Target, methionyl-tRNA formyltransferase from Comamonas: MSNPKTVQIIPANDWFFIHDAADSKRPVVHSIAAWALKEDGATVGLIGGVQTGPGTVSPVSRLVGVPPVLGTYKHLRDLSQAEREALESKS

Starting nanobody, numbered sequentially along the chain: QVQLVESGGGLVQAGGSLRLSCAASGSIFSSSDLGWYRQAPGKQRELVAAISSVDIPFYADSVKGRFTISRDNAKNTVYLQMNSLKPGDTAVYYCNLARHAGPRQYNYWGQGTQVTVSS

None of these binders has been made or assayed, and every structure and effect on binding is a computed prediction.

## Mutant 1: position 51

Substituting I to L at position 51 of the binder is predicted to weaken binding greatly relative to the incumbent, the best design so far and at this point the starting nanobody. I51, in CDR2, only grazes target P68, yet the mutant cannot be placed reliably on the target. So small a contact does not explain the loss, although shifting the side chain's branch point may disturb the support beneath CDR2.

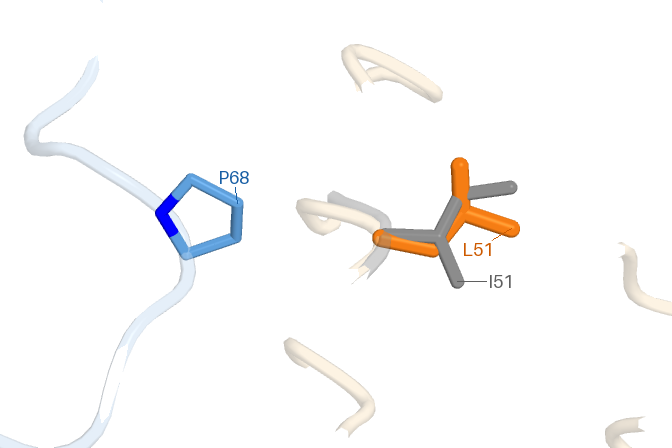
I to L at position 51 near target P68, overlaid on the incumbent's pose, with the old side chain gray, the new one orange and target residues blue. Throughout, dashed lines are the polar contacts of just the one model drawn; the text counts only contacts that most of the models share.

## Mutant 2: positions 53, 100 and 102

Three substitutions, S to N at position 53, H to W at position 100 and G to Y at position 102, are together predicted to be strongly deleterious. In the incumbent, the backbone of S53 hydrogen-bonds to target N3. H100 and G102, in CDR3, form backbone-to-backbone hydrogen bonds with target T43, and H100 also lies against target V44 and Y73, hydrogen-bonding to the latter. No dependable binding mode remains. Two large aromatics may crowd this close approach to a target strand, but the three effects cannot be separated.

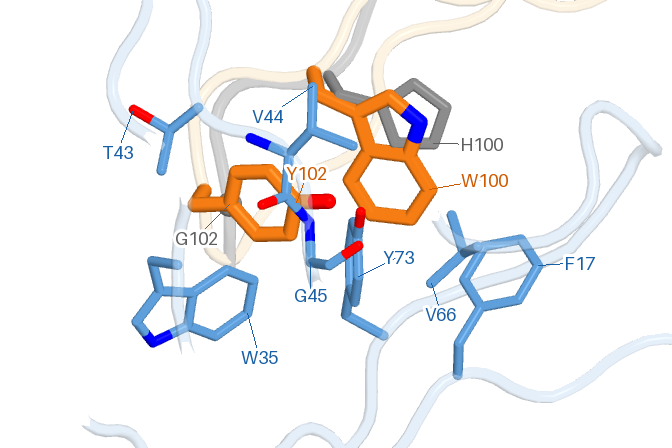
H to W at position 100 and G to Y at position 102, overlaid on the incumbent's pose near target T43, V44 and Y73.

## Mutant 3: position 99

A large predicted loss of binding follows from R to E at position 99. The incumbent's R99, in CDR3, forms a salt bridge with target D40, hydrogen-bonds to that residue's backbone and rests against target A42. The mutant has no well-defined position on the target. Glutamate would bring a negative charge close to D40, so repulsion plausibly contributes.

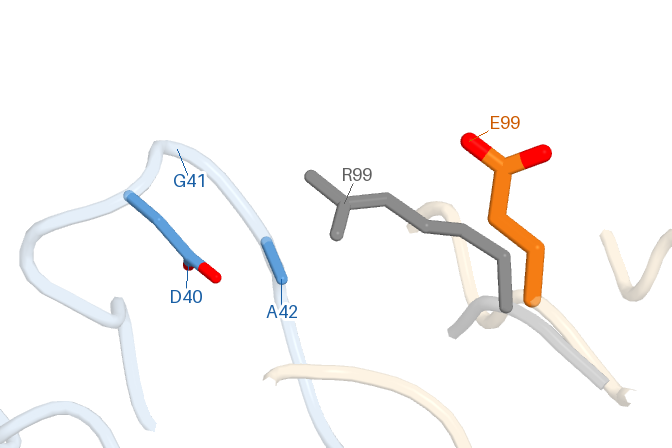
R to E at position 99, with target D40, G41 and A42.

## Mutant 4: position 99

R to Y at position 99 is predicted to weaken binding sharply. Tyrosine offers a ring and a hydroxyl but cannot reproduce the arginine's salt bridge to target D40, and the modelled complex is too uncertain to show new contacts. In the incumbent's setting, avoiding a like charge is apparently not enough.

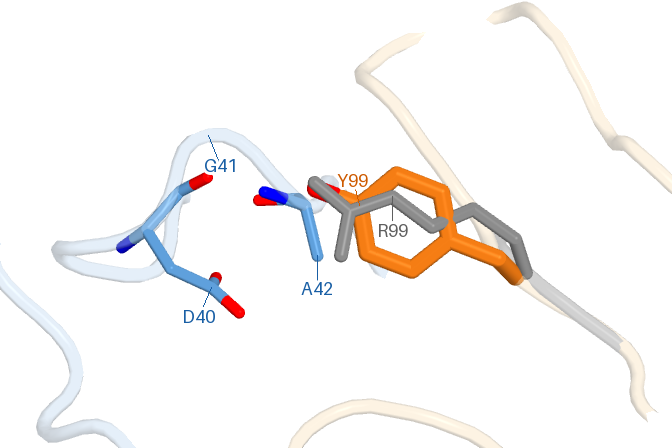
R to Y at position 99, overlaid on the incumbent's pose beside target D40, G41 and A42.

## Mutant 5: position 102

Changing G to T at position 102 is predicted to be highly deleterious. G102 meets target T43 through its backbone, and with threonine no credible complex emerges. Threonine has the same backbone bonding groups, so the likelier problem is its branched side chain, which needs room and restricts the conformations open to CDR3.

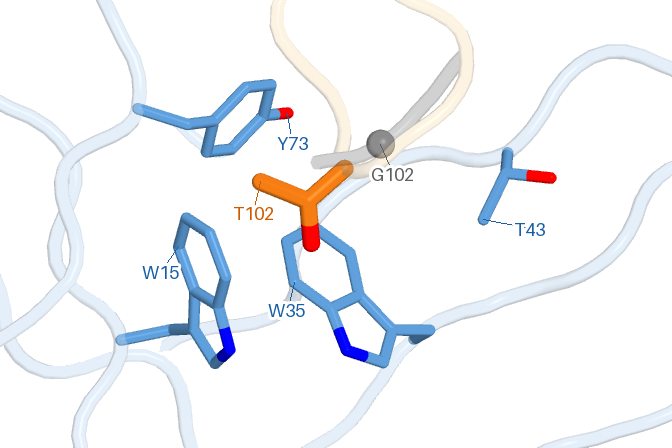
G to T at position 102, overlaid on the incumbent's pose near target W15, W35, T43 and Y73.

## Mutant 6: positions 33, 53 and 54

This mutant combines D to G at position 33, S to R at position 53 and V to I at position 54, and is predicted to bind much more weakly. In the incumbent, D33 of CDR1 sits against target P68, while S53 hydrogen-bonds to target N3 and V54 brushes it. The mutant's placement is unresolved. Removing a side chain beside P68 or adding bulk near the target's N-terminus could each be responsible.

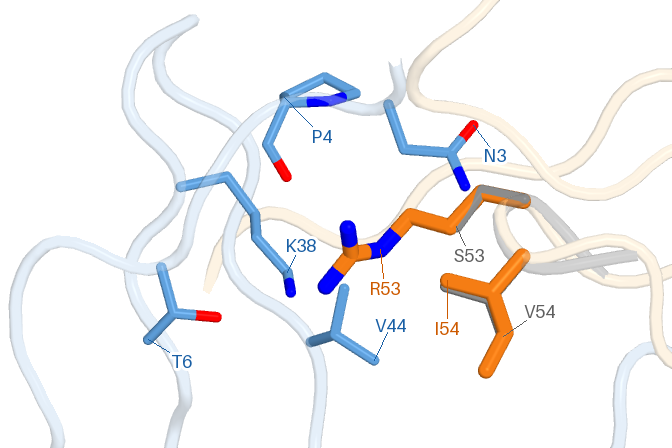
S to R at position 53 and V to I at position 54, overlaid on the incumbent's pose near target N3, P4 and T6.

## Mutant 7: positions 33, 53 and 107

Binding is predicted to weaken greatly with D to L at position 33, S to Q at position 53 and N to E at position 107. The original residues contact target P68, N3 and, marginally, L70, respectively. Leucine might seem a good partner for a proline ring, but the mutant yields no trustworthy arrangement, and its effect cannot be distinguished from those of the longer side chain at 53 and the new charge at 107.

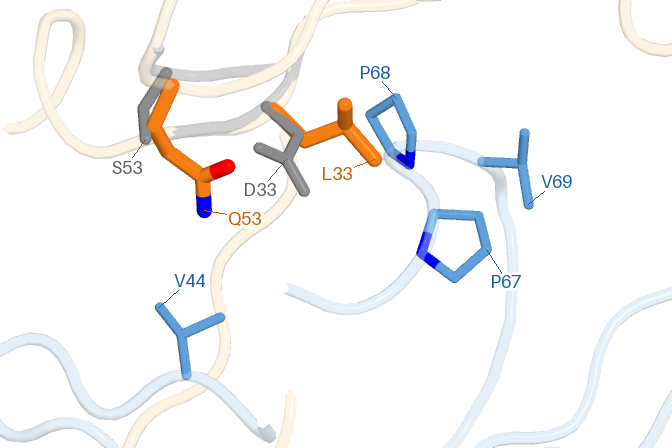
D to L at position 33 and S to Q at position 53, overlaid on the incumbent's pose near target V44, P67, P68 and V69.

## Mutant 8: positions 30, 31 and 103

Together, S to L at position 30, S to N at position 31 and P to L at position 103 are predicted to be severely deleterious. In CDR1, S30 skims target M1, N3 and P4, and S31 touches P4 while hydrogen-bonding to target D40. In CDR3, P103 lies against target W15 and W35. The mutant does not settle into a reliable complex. Both small serines grow and the loop loses a proline's constraint, leaving the cause ambiguous.

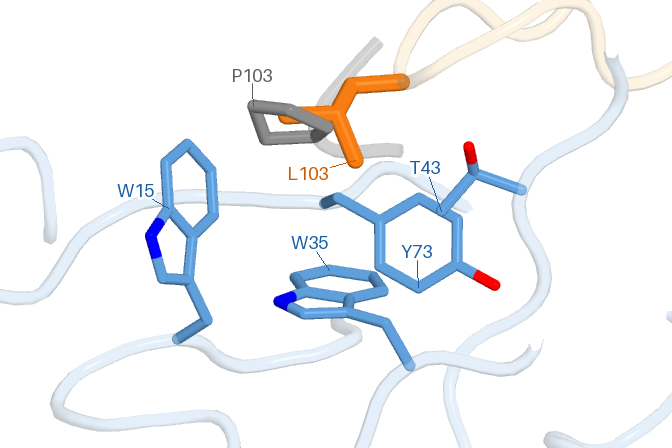
P to L at position 103, with target W15, W35, T43 and Y73.

## Mutant 9: position 99

With R to H at position 99, predicted binding is far weaker. Histidine is shorter than arginine and mostly uncharged at neutral pH, so it is probably a poor stand-in opposite target D40. The binder's orientation is too uncertain to assign it any contacts.

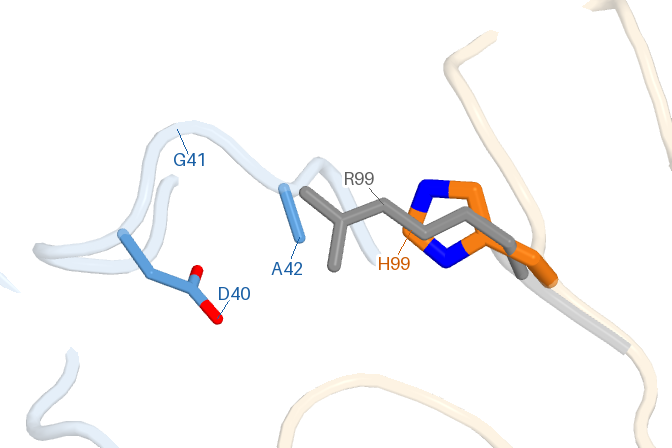
R to H at position 99, shown with target D40, G41 and A42.

## Mutant 10: position 99

The substitution R to M at position 99 is predicted to be strongly deleterious. Methionine keeps a long, flexible chain that could cover target A42, but has neither the charge nor the hydrogen-bond donors that arginine presents to target D40. No convincing complex forms, which suggests that nonpolar contact alone is insufficient here.

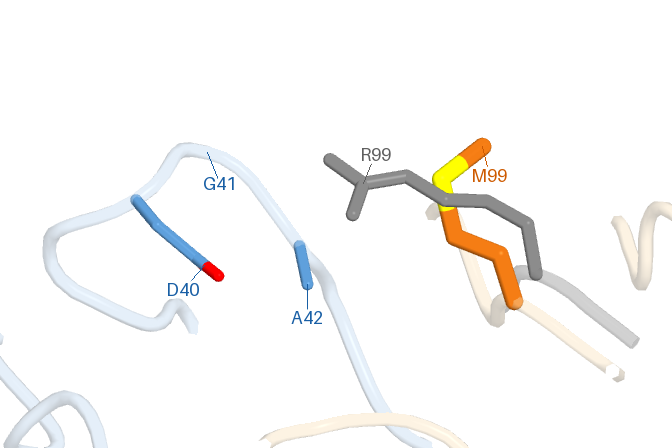
R to M at position 99, next to target D40, G41 and A42.

## Mutant 11: position 102

G to D at position 102 is predicted to weaken binding markedly. Where glycine bonded to the backbone of target T43, the mutant gives no dependable geometry. Aspartate and threonine differ in charge and shape yet fare alike, suggesting that this part of the loop benefits from glycine's compactness or flexibility.

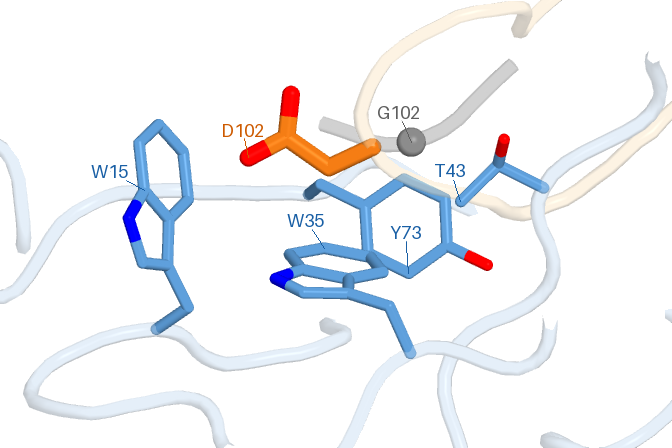
G to D at position 102, overlaid on the incumbent's pose near target W15, W35, T43 and Y73.

## Mutant 12: positions 58, 101 and 102

The combination of F to W at position 58, A to G at position 101 and G to S at position 102 is predicted to be very deleterious. The incumbent's F58, in CDR2, covers target P68 and V69, while A101 and G102 pair with the backbone of target T43. The mutant cannot be positioned with confidence. This agrees with the earlier replacements of G102, although the larger ring at 58 or the looser backbone at 101 may also contribute.

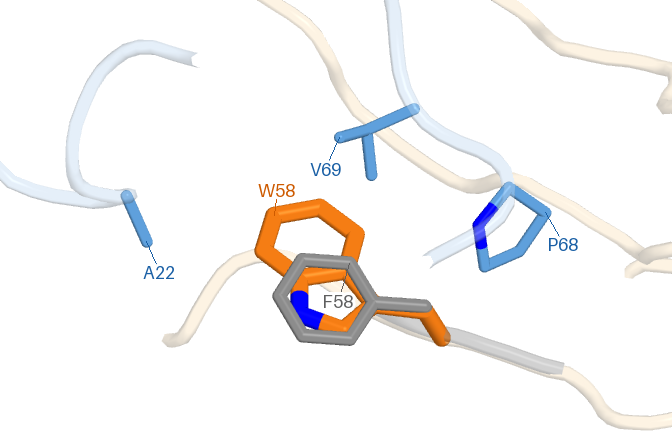
F to W at position 58, overlaid on the incumbent's pose near target A22, P68 and V69.

## Mutant 13: position 33

D to N at position 33 is predicted to weaken binding. The binder adopts a different pose, in which N33 has left target P68 and only lightly contacts target G41, A42 and T43. The two side chains are similar in size, so the aspartate's charge or hydrogen-bonding pattern may help maintain the original arrangement, though its contact with P68 does not reveal how.

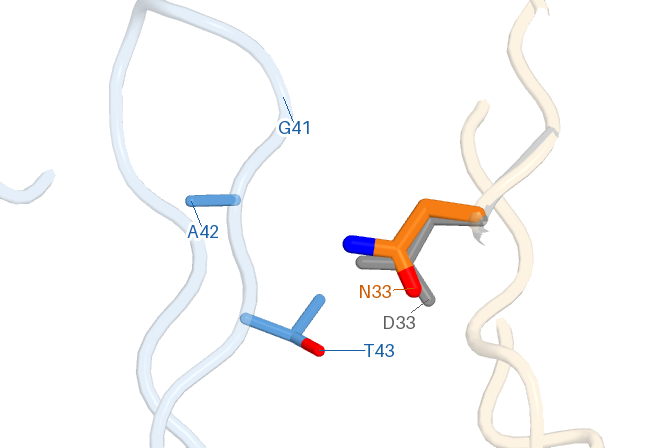
D to N at position 33, with the incumbent overlaid on the new pose beside target G41, A42 and T43.

## Mutant 14: position 103

P to K at position 103 is predicted to strengthen binding, and this mutant becomes the incumbent. Like the proline, K103 lies against target W15 and W35. Lysine suits such a site because its methylene chain can run along an indole ring and its charge can interact favorably with an aromatic face.

Neighboring binder residues also adjust. H100 gains contact with target F17, and Q105 both hydrogen-bonds to the backbone of target V69 and meets target L70, while G102 loses its backbone bond to target T43. The benefit may therefore come partly from releasing the proline's constraint on CDR3. It also suggests that glycine matters at 102 for more than that one bond.

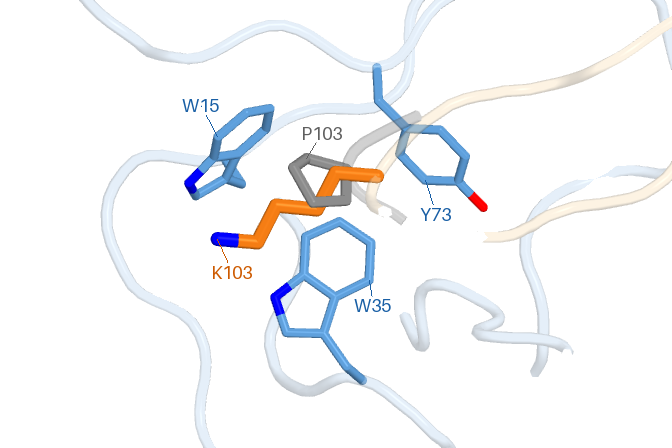
P to K at position 103, with target W15, W35 and Y73.

## Mutant 15: position 31

On the new incumbent, which carries K103, S to T at position 31 is predicted to be deleterious. T31 retains both the serine's contact with target P4 and its hydrogen bond to target D40. The contacts thus leave the decline unexplained, although the extra methyl group may fit less comfortably.

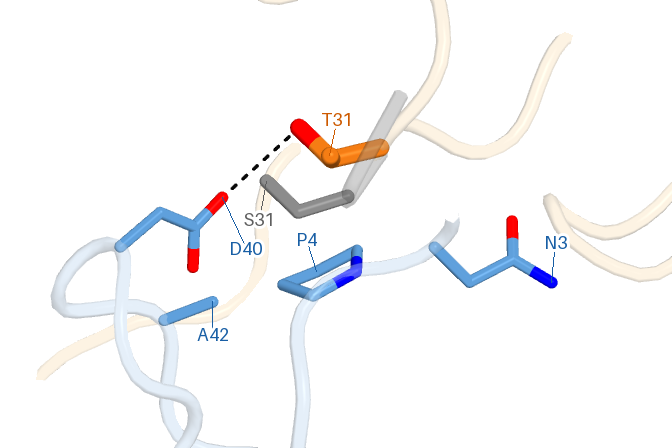
S to T at position 31, with target N3, P4, D40 and A42.

## Mutant 16: position 30

Substituting S to W at position 30 is predicted to weaken binding greatly. S30 only skims target M1, S2, N3 and P4, whereas W30 presses against all four, reaches target E39 and hydrogen-bonds to the backbone of S2. Binder L47 and V54 also gain contact with target V69 and N3, respectively. These additions do not account for the loss. One possibility is that a chain terminus, often mobile, offers poor support for a large ring.

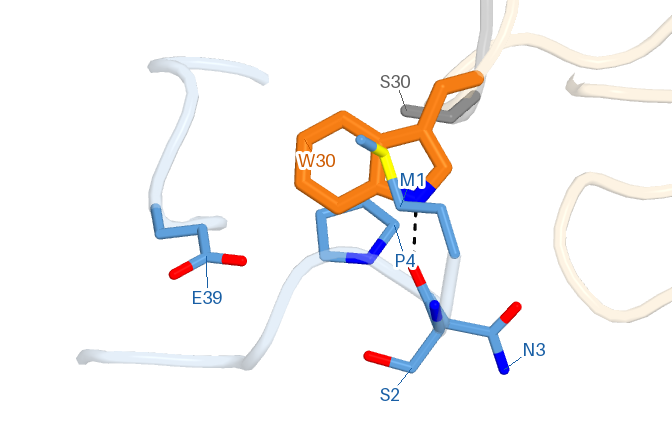
S to W at position 30, with target M1, S2, N3, P4 and E39.

## Mutant 17: positions 31, 33 and 105

A steep fall in predicted binding accompanies S to I at position 31, D to V at position 33 and Q to L at position 105. In the incumbent, S31 hydrogen-bonds to target D40, D33 abuts target P68, and Q105 hydrogen-bonds to the backbone of target V69 and G71 while touching L70. The mutant has no reliable placement. Its new aliphatic side chains cannot make those hydrogen bonds, a plausible cause, but no single substitution can be blamed.

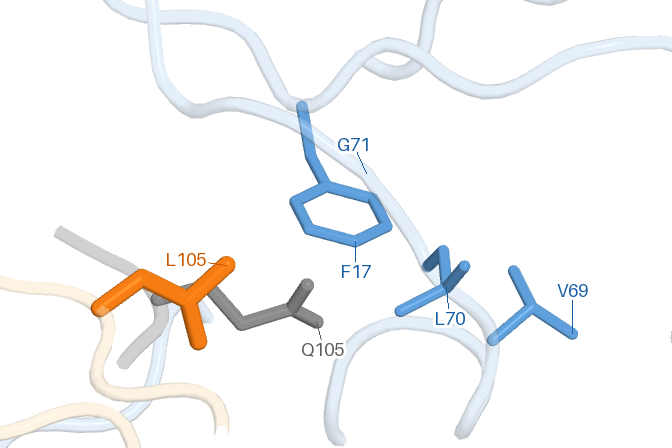
Q to L at position 105, overlaid on the incumbent's pose near target F17, V69, L70 and G71.

## Mutant 18: positions 54, 55 and 99

V to P at position 54, D to G at position 55 and R to Y at position 99 are jointly predicted to be beneficial, and the mutant replaces the incumbent. P54 grazes target N3 as valine did, and position 55 has no stable target contact before or after. Y99 gives up the arginine's bonds to target D40, but stays against target A42 and hydrogen-bonds to its backbone. Binder H100 loses its contact with target F17.

The same tyrosine was predicted to be strongly deleterious in mutant 4, so its effect evidently depends on context. K103 may let CDR3 accommodate the ring, or proline and glycine may reshape the CDR2 turn. None of the three substitutions can be credited individually.

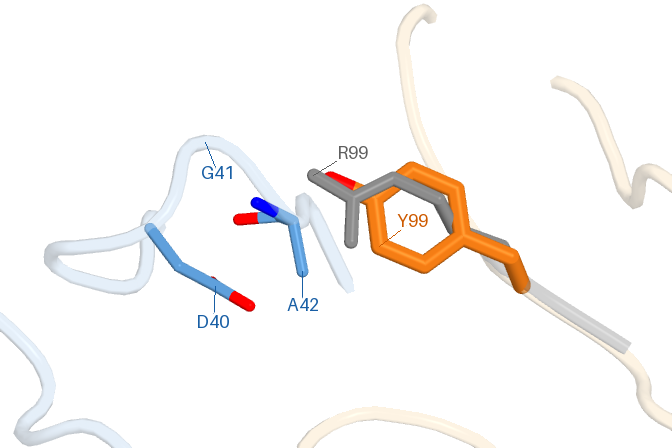
R to Y at position 99, alongside target D40, G41 and A42.

## The final design and the target's preferences

The best design overall is mutant 18, which carries P54, G55, Y99 and K103. It is predicted to bind far more strongly than the starting nanobody, with moderate confidence in the modelled interface.

Final sequence: QVQLVESGGGLVQAGGSLRLSCAASGSIFSSSDLGWYRQAPGKQRELVAAISSPGIPFYADSVKGRFTISRDNAKNTVYLQMNSLKPGDTAVYYCNLAYHAGKRQYNYWGQGTQVTVSS

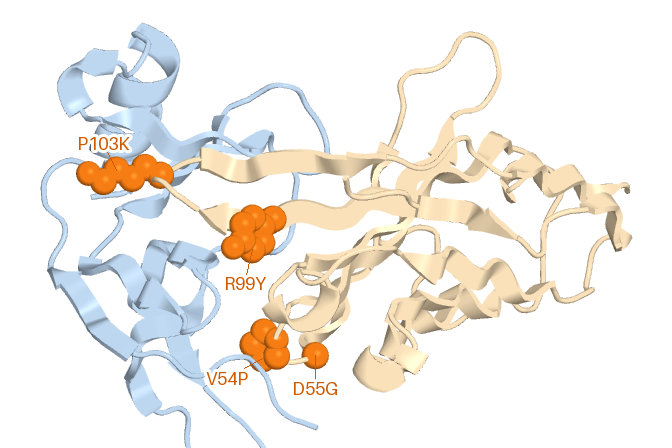
The whole final complex, with the target pale blue, the binder pale orange and side chains that differ from the start as orange spheres.

The predictions favor a CDR3 that lies closely along the target strand containing A42, T43 and V44. Binder H100 pairs with the backbone of T43 and engages target V44 and Y73, position 102 stays glycine, and lysine is preferred to proline at 103 against target W15 and W35. Position 99 appears to need a long side chain that can both cover A42 and donate a hydrogen bond: arginine in the starting context, or tyrosine in the company of P54, G55 and K103.

The target loop from P68 to G71 is held by binder D33, A50, S52 and F58 around the proline, framework Y37 and W109 at L70, and the amide of Q105 along the backbone. Near the target's N-terminus, the favored designs keep serines at 30, 31 and 53, with S31 bonding to target D40 and S53 to target N3. The predictions argue against bulk at 30 or 31, a side chain at 102, a negative charge at 99, and even the conservative changes of I to L at position 51 and D to N at position 33.